Side-chain substitutions in a nanobody against a Pseudanabaena protein

The target is a nucleic acid-binding protein from Pseudanabaena, or possibly one domain of it.

Target sequence: MSLWILDTNHIRYLQNSHPNILKRLVVANPKDVAITDITAEEQIRGWLKFMDVKSERCVWAYKGFRDTLAYLGTINILNFDENAYQIYLDLKKQLTNRVGTKDLQIAAIALSVGGIVVTSNYKDFGQVPNLPIEDWTL

Starting nanobody, numbered sequentially along the chain: QVQLVETGGGLVQPGGSLRLSCTASGFSLSRFINTWYRQAPGKQRELVAVIMSGGGGTNYTDSVRGRFTISRDNTKNMVYLQMNSLKPEDTAVYYCNVGFSLSWGQGTQVTVSS

Nothing here has been measured: all structures and effects on binding are a model's predictions.

Round 1 makes Met52→Leu/Ser53→Met/Ser101→Gln in the starting nanobody, the initial reference. In CDR2, Met52 lies against target Leu14, Ser17 and Leu22, and Ser53 hydrogen-bonds to the backbone of target Gln15; in CDR3, Ser101 hydrogen-bonds to target Thr74. When introduced into this binder, the substitutions greatly impair predicted binding. The pose shifts, Leu52 reaches only target Ser17, and both serine hydrogen bonds give way to simple packing. Any of these losses could contribute.

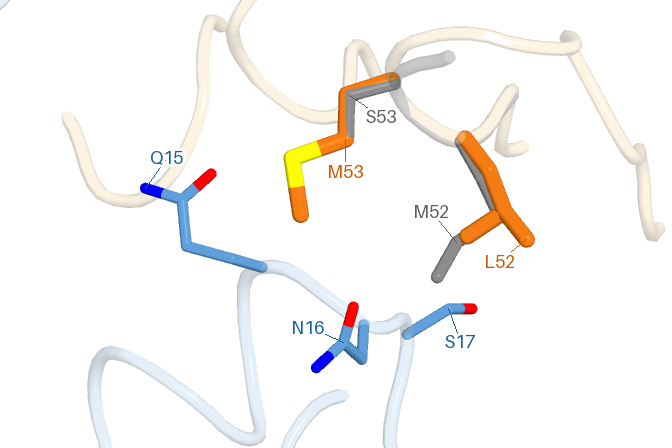
Met52→Leu/Ser53→Met near target Gln15, Asn16 and Ser17, with the old binder laid onto the new pose (old side chains gray, new ones orange, target residues blue). Throughout, dashed lines are the polar contacts of just the one model drawn; only those that persist from model to model count as bonds in the text.

Round 2 makes Phe32→Pro/Val98→Glu/Gly99→Gln. Phe32 in CDR1 rests on target Asp67 and Tyr71, while in CDR3 Val98 grazes that tyrosine and the Gly99 backbone hydrogen-bonds to it. Relative to the reference, the variant is predicted to bind far worse. The model cannot place it reliably, so no new contacts can be read. Removing a ring and adding a charge around the same tyrosine may be too disruptive.

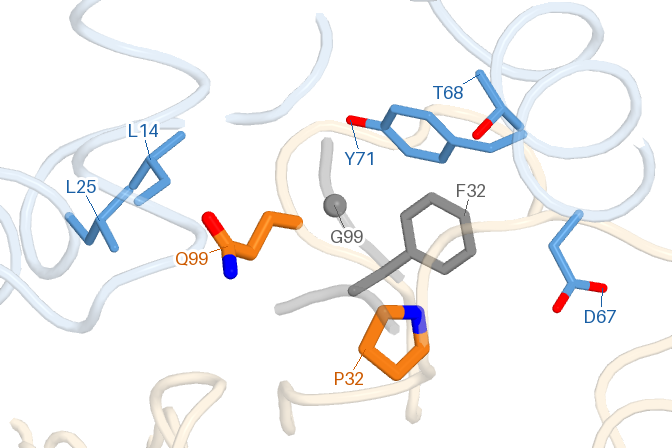
Phe32→Pro/Gly99→Gln laid onto the earlier pose, near target Leu14, Leu25, Asp67 and Tyr71.

Round 3 makes Phe27→Asp in CDR1, where the ring lies along a target helix at Asp67, Ala70 and Tyr71. The variant's computed affinity appears far lower than that of the reference. Again no dependable pose emerges. Aspartate probably fails both by removing nonpolar surface and by bringing negative charge toward target Asp67.

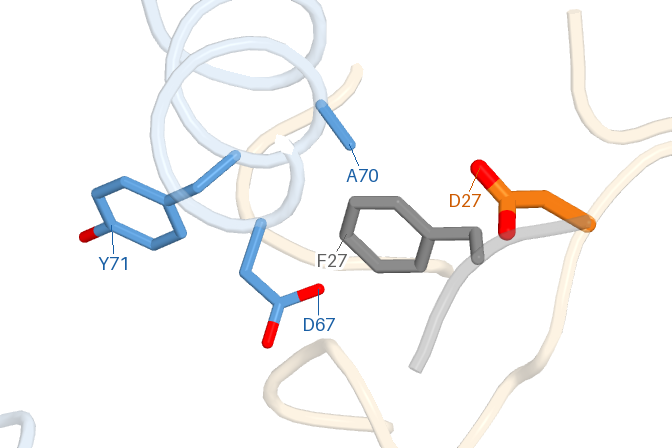
Phe27→Asp with target Asp67, Ala70 and Tyr71.

Round 4 makes Ser101→Gly, deleting the hydroxyl that bonds to target Thr74. The prediction is weakened binding relative to the reference. Glycine only brushes target Thr74 and Ile75, and farther away binder Ile33 and Met52 lose target Leu25 and Leu14, respectively. The serine's hydrogen bond may therefore help seat the wider interface.

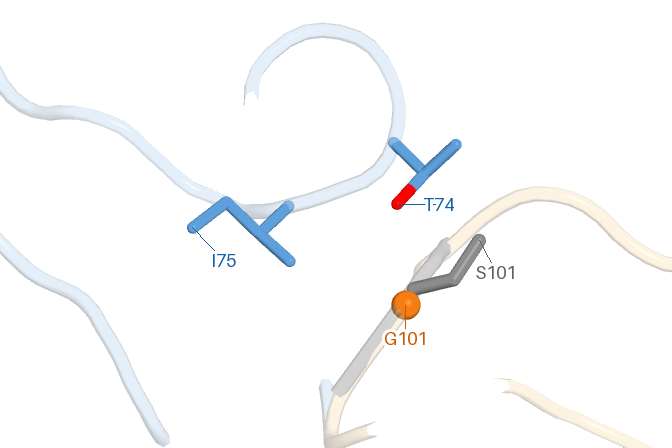
Ser101→Gly with target Thr74 and Ile75.

Round 5 makes Gly57→Lys in CDR2, at a position in marginal contact with target Ser17 and Leu22. For this variant, predicted affinity improves, and it becomes the reference. The lysine merely skims those residues and target Pro19, so its own contacts do not explain the gain. The effect may be indirect: binder Ile33 now meets target Leu14, and the backbone of binder Phe100 bonds to target Tyr71.

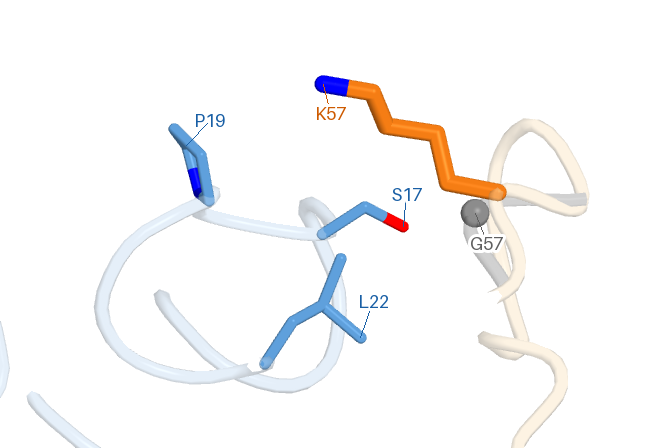
Gly57→Lys with target Ser17, Pro19 and Leu22.

Round 6 makes Val98→Asn, at the CDR3 position that lightly touches target Tyr71. With this substitution, binding drops, according to the model. Asparagine sits more fully against the tyrosine, but binder Phe100 loses its backbone bond to that residue. A polar amide may suit this spot less well than valine, whose branching also favors an extended backbone.

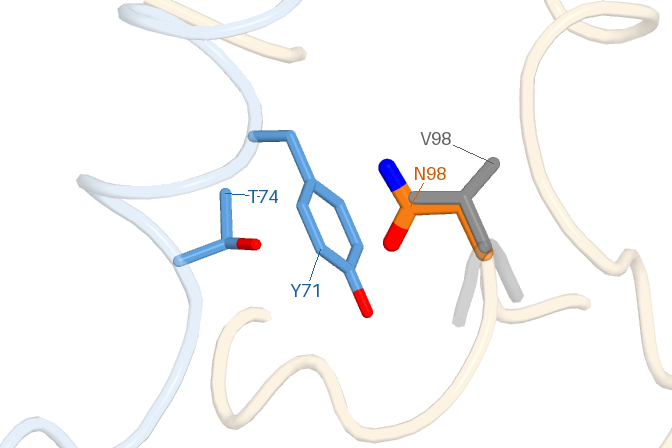
Val98→Asn with target Tyr71 and Thr74.

Round 7 makes Gly99→Tyr/Ser101→Asn in CDR3. In the reference, Gly99 scarcely meets target Tyr71, and Ser101 bonds to target Thr74. Introduced together, the substitutions severely impair modelled binding. Tyr99 reaches target Leu25 and Pro30 and makes a backbone bond to target Tyr71, while Asn101 touches the threonine without bonding to it. The lost serine bond or the bulk of the new ring may outweigh the added contacts.

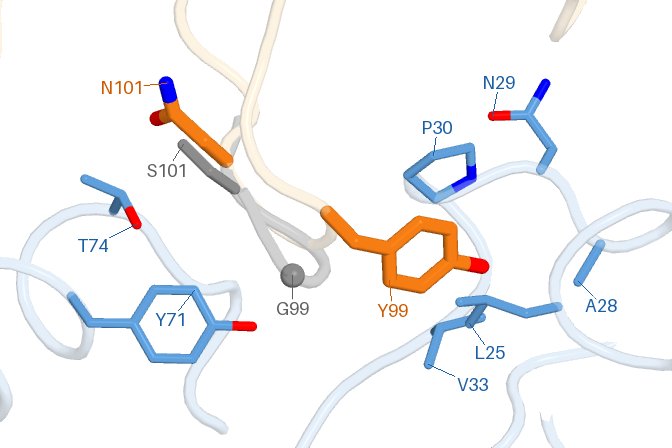
Gly99→Tyr/Ser101→Asn with target Leu25, Pro30, Tyr71 and Thr74.

Round 8 makes Ser101→Gln alone, again replacing the partner of target Thr74. Relative to the reference, this variant is expected to bind far worse. Glutamine leans on the threonine without a hydrogen bond, and binder Met52 loses target Leu14 and Leu25. Taken with glycine and asparagine, this suggests that the site needs a short hydroxyl side chain, since a longer amide puts its polar atoms elsewhere. This substitution could also account for much of round 1.

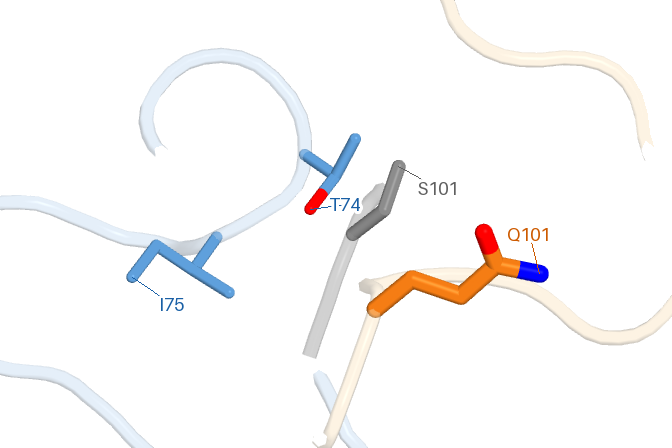
Ser101→Gln with target Thr74 and Ile75.

Round 9 makes Gly54→Arg/Gly55→Ser/Phe100→Leu. In CDR2, Gly54 shares a backbone hydrogen bond with target Gln15, and Gly55 grazes target Ser17. In CDR3, Phe100 sits among target Leu6, Leu14, Leu25, Pro30 and Val33. The model calls binding weakened relative to the reference. Arg54 only brushes target Asn16, Ser55 has no lasting contact, and Leu100 gives up target Leu6 and Pro30 while gaining Ile75. The cost may lie in replacing flexible glycines or in the smaller hydrophobic group; the round cannot separate them.

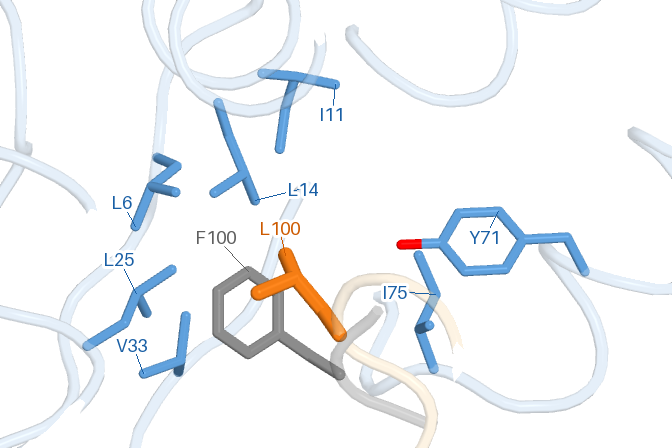
Phe100→Leu with target Leu6, Leu14, Leu25, Val33 and Ile75.

Round 10 makes Ser28→Asp/Ser103→Arg. Ser28 in CDR1 hydrogen-bonds to target Lys63 and Asp67, and Ser103 in CDR3 rests on target Thr74. For this variant, computed affinity declines sharply. Arg103 keeps the threonine contact, but Asp28 loses the serine's bonds and sits close to the like charge of target Asp67. Repulsion is one possible cost and the arginine's bulk another, and neither is tested alone.

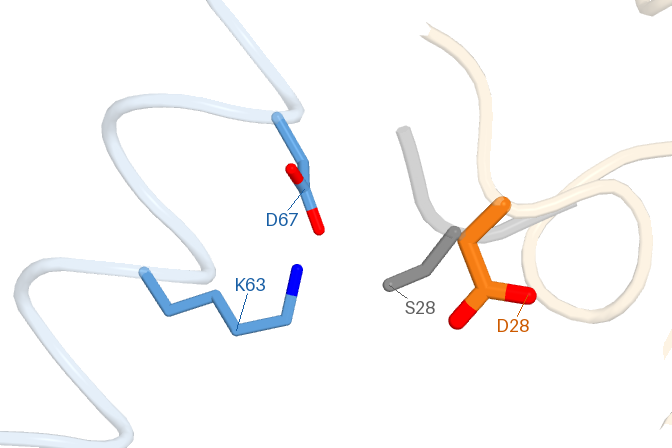
Ser28→Asp with target Lys63 and Asp67.

Round 11 makes Gly54→Tyr, at the CDR2 glycine whose backbone pairs with that of target Gln15. With tyrosine in place, binding drops in the model. The backbone now bonds to target Ser17, while binder Ser28 loses its bond to target Lys63 and binder Met52 leaves target Leu25. The ring seems to disturb the loop without adding packing in return.

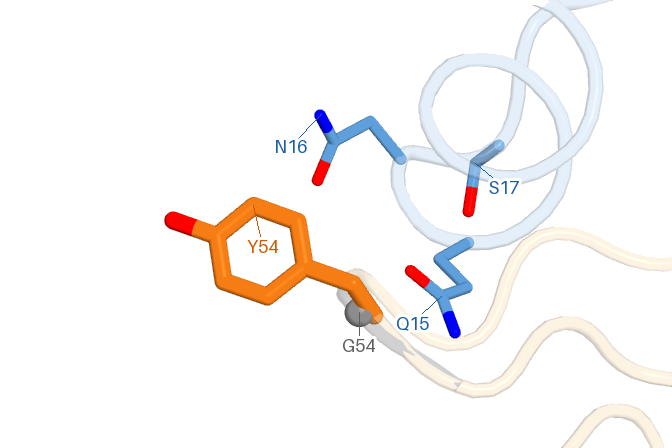
Gly54→Tyr with target Gln15, Asn16 and Ser17.

Round 12 makes Gly54→Lys/Gly99→Leu, replacing the glycine bonded to target Gln15 and the one just touching target Tyr71. When introduced into this binder, the pair improves predicted binding, and both pass into the reference. Leu99 settles against target Leu14 and Leu25 and makes a backbone bond to target Tyr71. Lys54 bonds through its backbone to target Ser17, as tyrosine does in round 11. Because that switch brings no benefit there, the new packing among leucines is the likelier source of the gain, though it is not isolated.

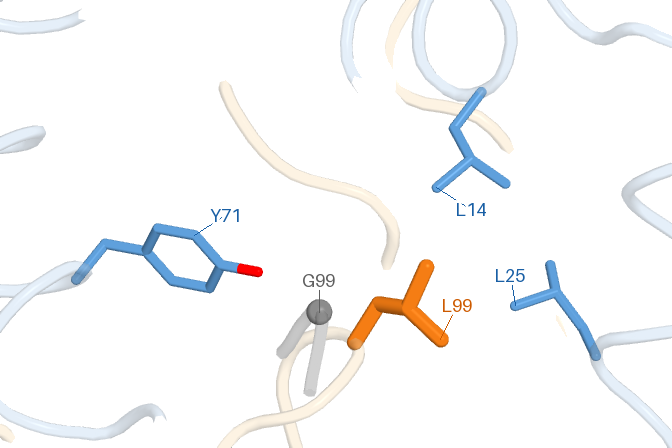
Gly99→Leu with target Leu14, Leu25 and Tyr71.

Round 13 makes Ser30→Tyr/Ser53→Ala/Phe100→Leu. Ser30 in CDR1 has no stable partner, Ser53 now only grazes target Gln15, and Phe100 contacts target Leu6, Leu14, Leu25 and Val33. Relative to the reference, the variant is predicted to bind better, and all three substitutions are carried forward. Tyr30 and Ala53 make no steady contact and Leu100 keeps only target Val33, so local contacts do not explain the result. Elsewhere, binder Tyr37 gains a bond to the backbone of target Val26, and binder Val50 meets target Leu22. With Leu99 next door, unlike in round 9, a smaller residue at binder position 100 may let the surfaces settle differently.

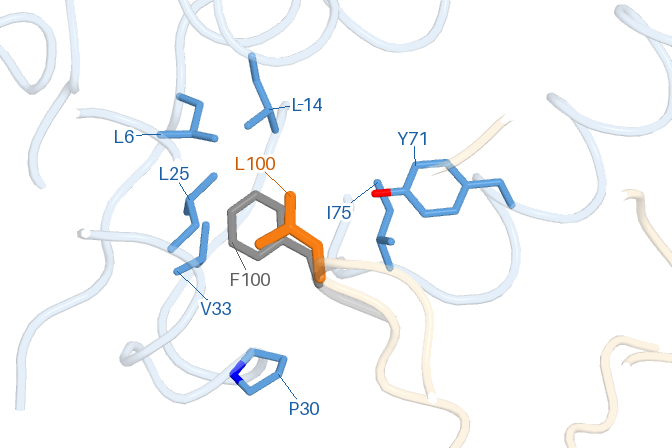
Phe100→Leu with target Leu6, Leu14, Leu25 and Val33.

Round 14 makes Leu99→Tyr, where the leucine now lies against target Leu14, Leu25 and Val26. The variant's modelled affinity appears lower than that of the reference. Tyrosine keeps the leucine contacts and the backbone bond to target Tyr71 but loses target Val26, as does the hydrogen bond from binder Tyr37. A rigid ring with a polar tip probably fits this aliphatic patch less closely.

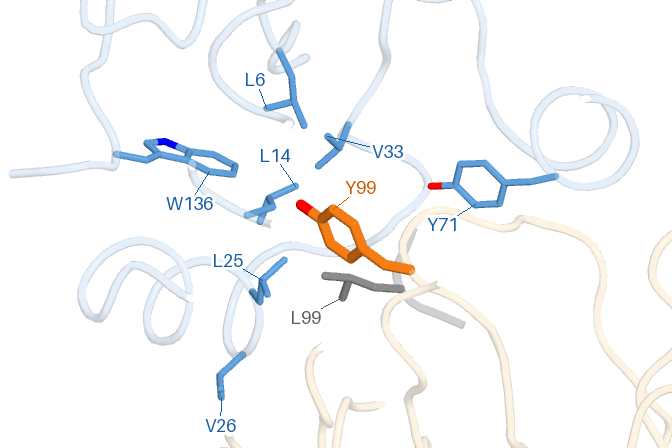
Leu99→Tyr with target Leu14, Leu25, Val26 and Tyr71.

Round 15 makes Ser28→Lys/Arg31→Gln/Leu99→Ile. In CDR1, Ser28 bonds to target Lys63 and Asp67, while Arg31 lies on target Trp47 and Gly64 and forms a salt bridge with that aspartate. Leu99 covers target Leu14, Leu25 and Val26. The prediction is weaker binding than in the reference. Lys28 touches target Lys63 without the serine's side-chain bonds, Gln31 loses the salt bridge, and Ile99 no longer reaches target Val26. Each is a plausible cost, and their shares are unknown.

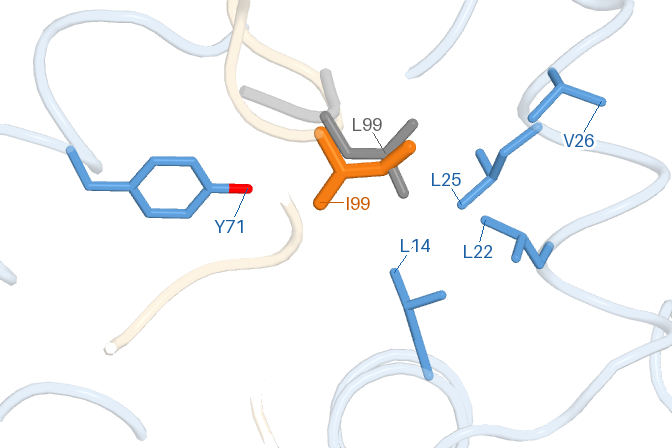
Leu99→Ile with target Leu14, Leu22, Leu25, Val26 and Tyr71.

Round 16 makes Phe27→Trp/Leu102→His. Phe27 rests on target Asp67 and Ala70; Leu102 in CDR3 contacts target Pro30, Lys31 and Asn76 and pairs its backbone with that of target Thr74. For this variant, predicted affinity declines. Trp27 lies farther along the helix, at target Ala70, Tyr71 and Thr74. His102 adds a hydrogen bond to the threonine's backbone but leaves target Pro30 and Lys31. The extra bond apparently does not repay the altered packing at one or both positions.

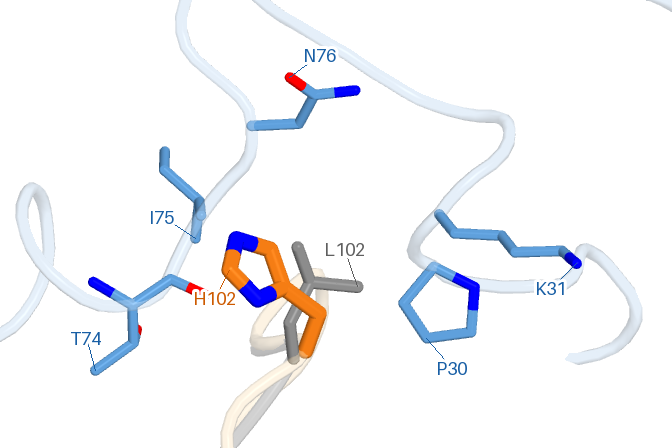
Leu102→His with target Pro30, Lys31, Thr74, Ile75 and Asn76.

Round 17 makes Gly26→Leu/Ser28→Asp in CDR1, where Gly26 skims target Ala70 and Ser28 bonds to target Lys63 and Asp67. With both in place, binding holds about steady in the model, and the reference is kept. Leu26 makes only glancing contacts. Asp28 forms a salt bridge with target Lys63 while staying near target Asp67, so attraction and repulsion may cancel. The large predicted loss in round 10 could thus reflect Ser103→Arg, or the absence of this bridge in that background.

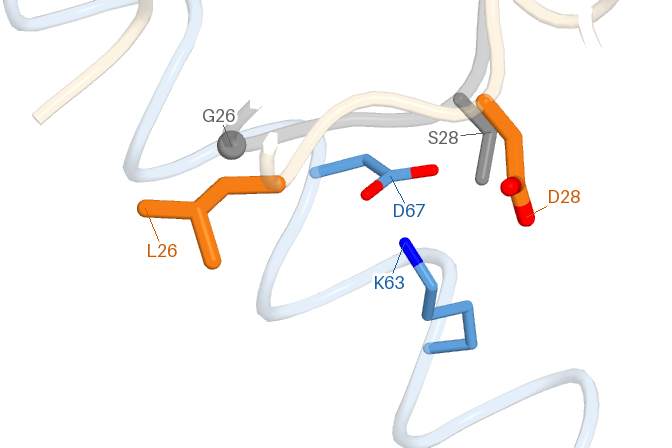
Gly26→Leu/Ser28→Asp with target Lys63 and Asp67.

Round 18 makes Phe32→Asp/Ile33→Phe in CDR1. Phe32 lies on target Asp67 and Tyr71, and Ile33 on target Leu14 and Leu22. When introduced into this binder, the pair greatly impairs predicted binding. Phe33 keeps the isoleucine's partners, Asp32 retains only the tyrosine, and binder Tyr37 and Leu99 lose their bond and packing, respectively, with target Val26. As in round 3, trading a ring for a carboxylate near target Asp67 is a likely cause, although the bulkier Phe33 may contribute.

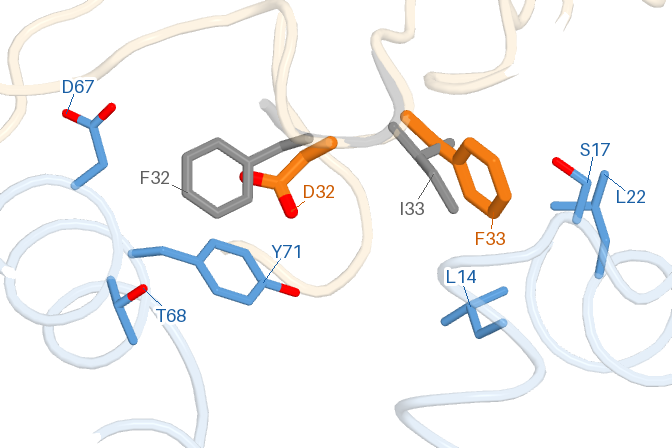
Phe32→Asp/Ile33→Phe with target Leu14, Leu22, Asp67 and Tyr71.

The best design overall comes from round 13. It carries Ser30→Tyr/Ser53→Ala/Gly54→Lys/Gly57→Lys/Gly99→Leu/Phe100→Leu and is predicted to bind far better than the starting nanobody, through a confidently modelled interface.

Final sequence: QVQLVETGGGLVQPGGSLRLSCTASGFSLYRFINTWYRQAPGKQRELVAVIMAKGGKTNYTDSVRGRFTISRDNTKNMVYLQMNSLKPEDTAVYYCNVLLSLSWGQGTQVTVSS

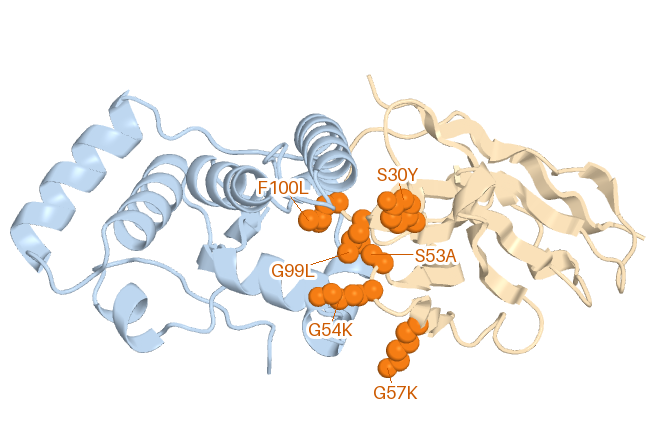
The whole final complex, with the target pale blue, the binder pale orange and side chains that differ from the start as orange spheres.

Against this target, the predictions favor a nonpolar surface over its Leu14, Leu22, Leu25 and Val26, supplied by binder Ile33, Leu47, Val50, Met52 and Leu99, with binder Tyr37 adding a bond to the target backbone. At binder position 99, leucine is preferred to tyrosine, and beside it leucine serves at position 100. Lysine is favored at binder position 57, for no clear reason, and accommodated at 54, where it bonds to target Asn16 and tyrosine is best avoided.

Along the target helix from Lys63 to Thr74, they favor keeping the binder's phenylalanines at 27 and 32, arginine at 31 for its salt bridge, valine at 98 and leucine at 102, although the evidence for 31, 32 and 102 comes from combined substitutions. Serine suits binder position 28, between opposite target charges, and the clearest polar preference is for binder Ser101, bonded to target Thr74. The predictions disfavor deleting that hydroxyl or exchanging it for an amide, and replacing aromatic rings with acids near target Asp67.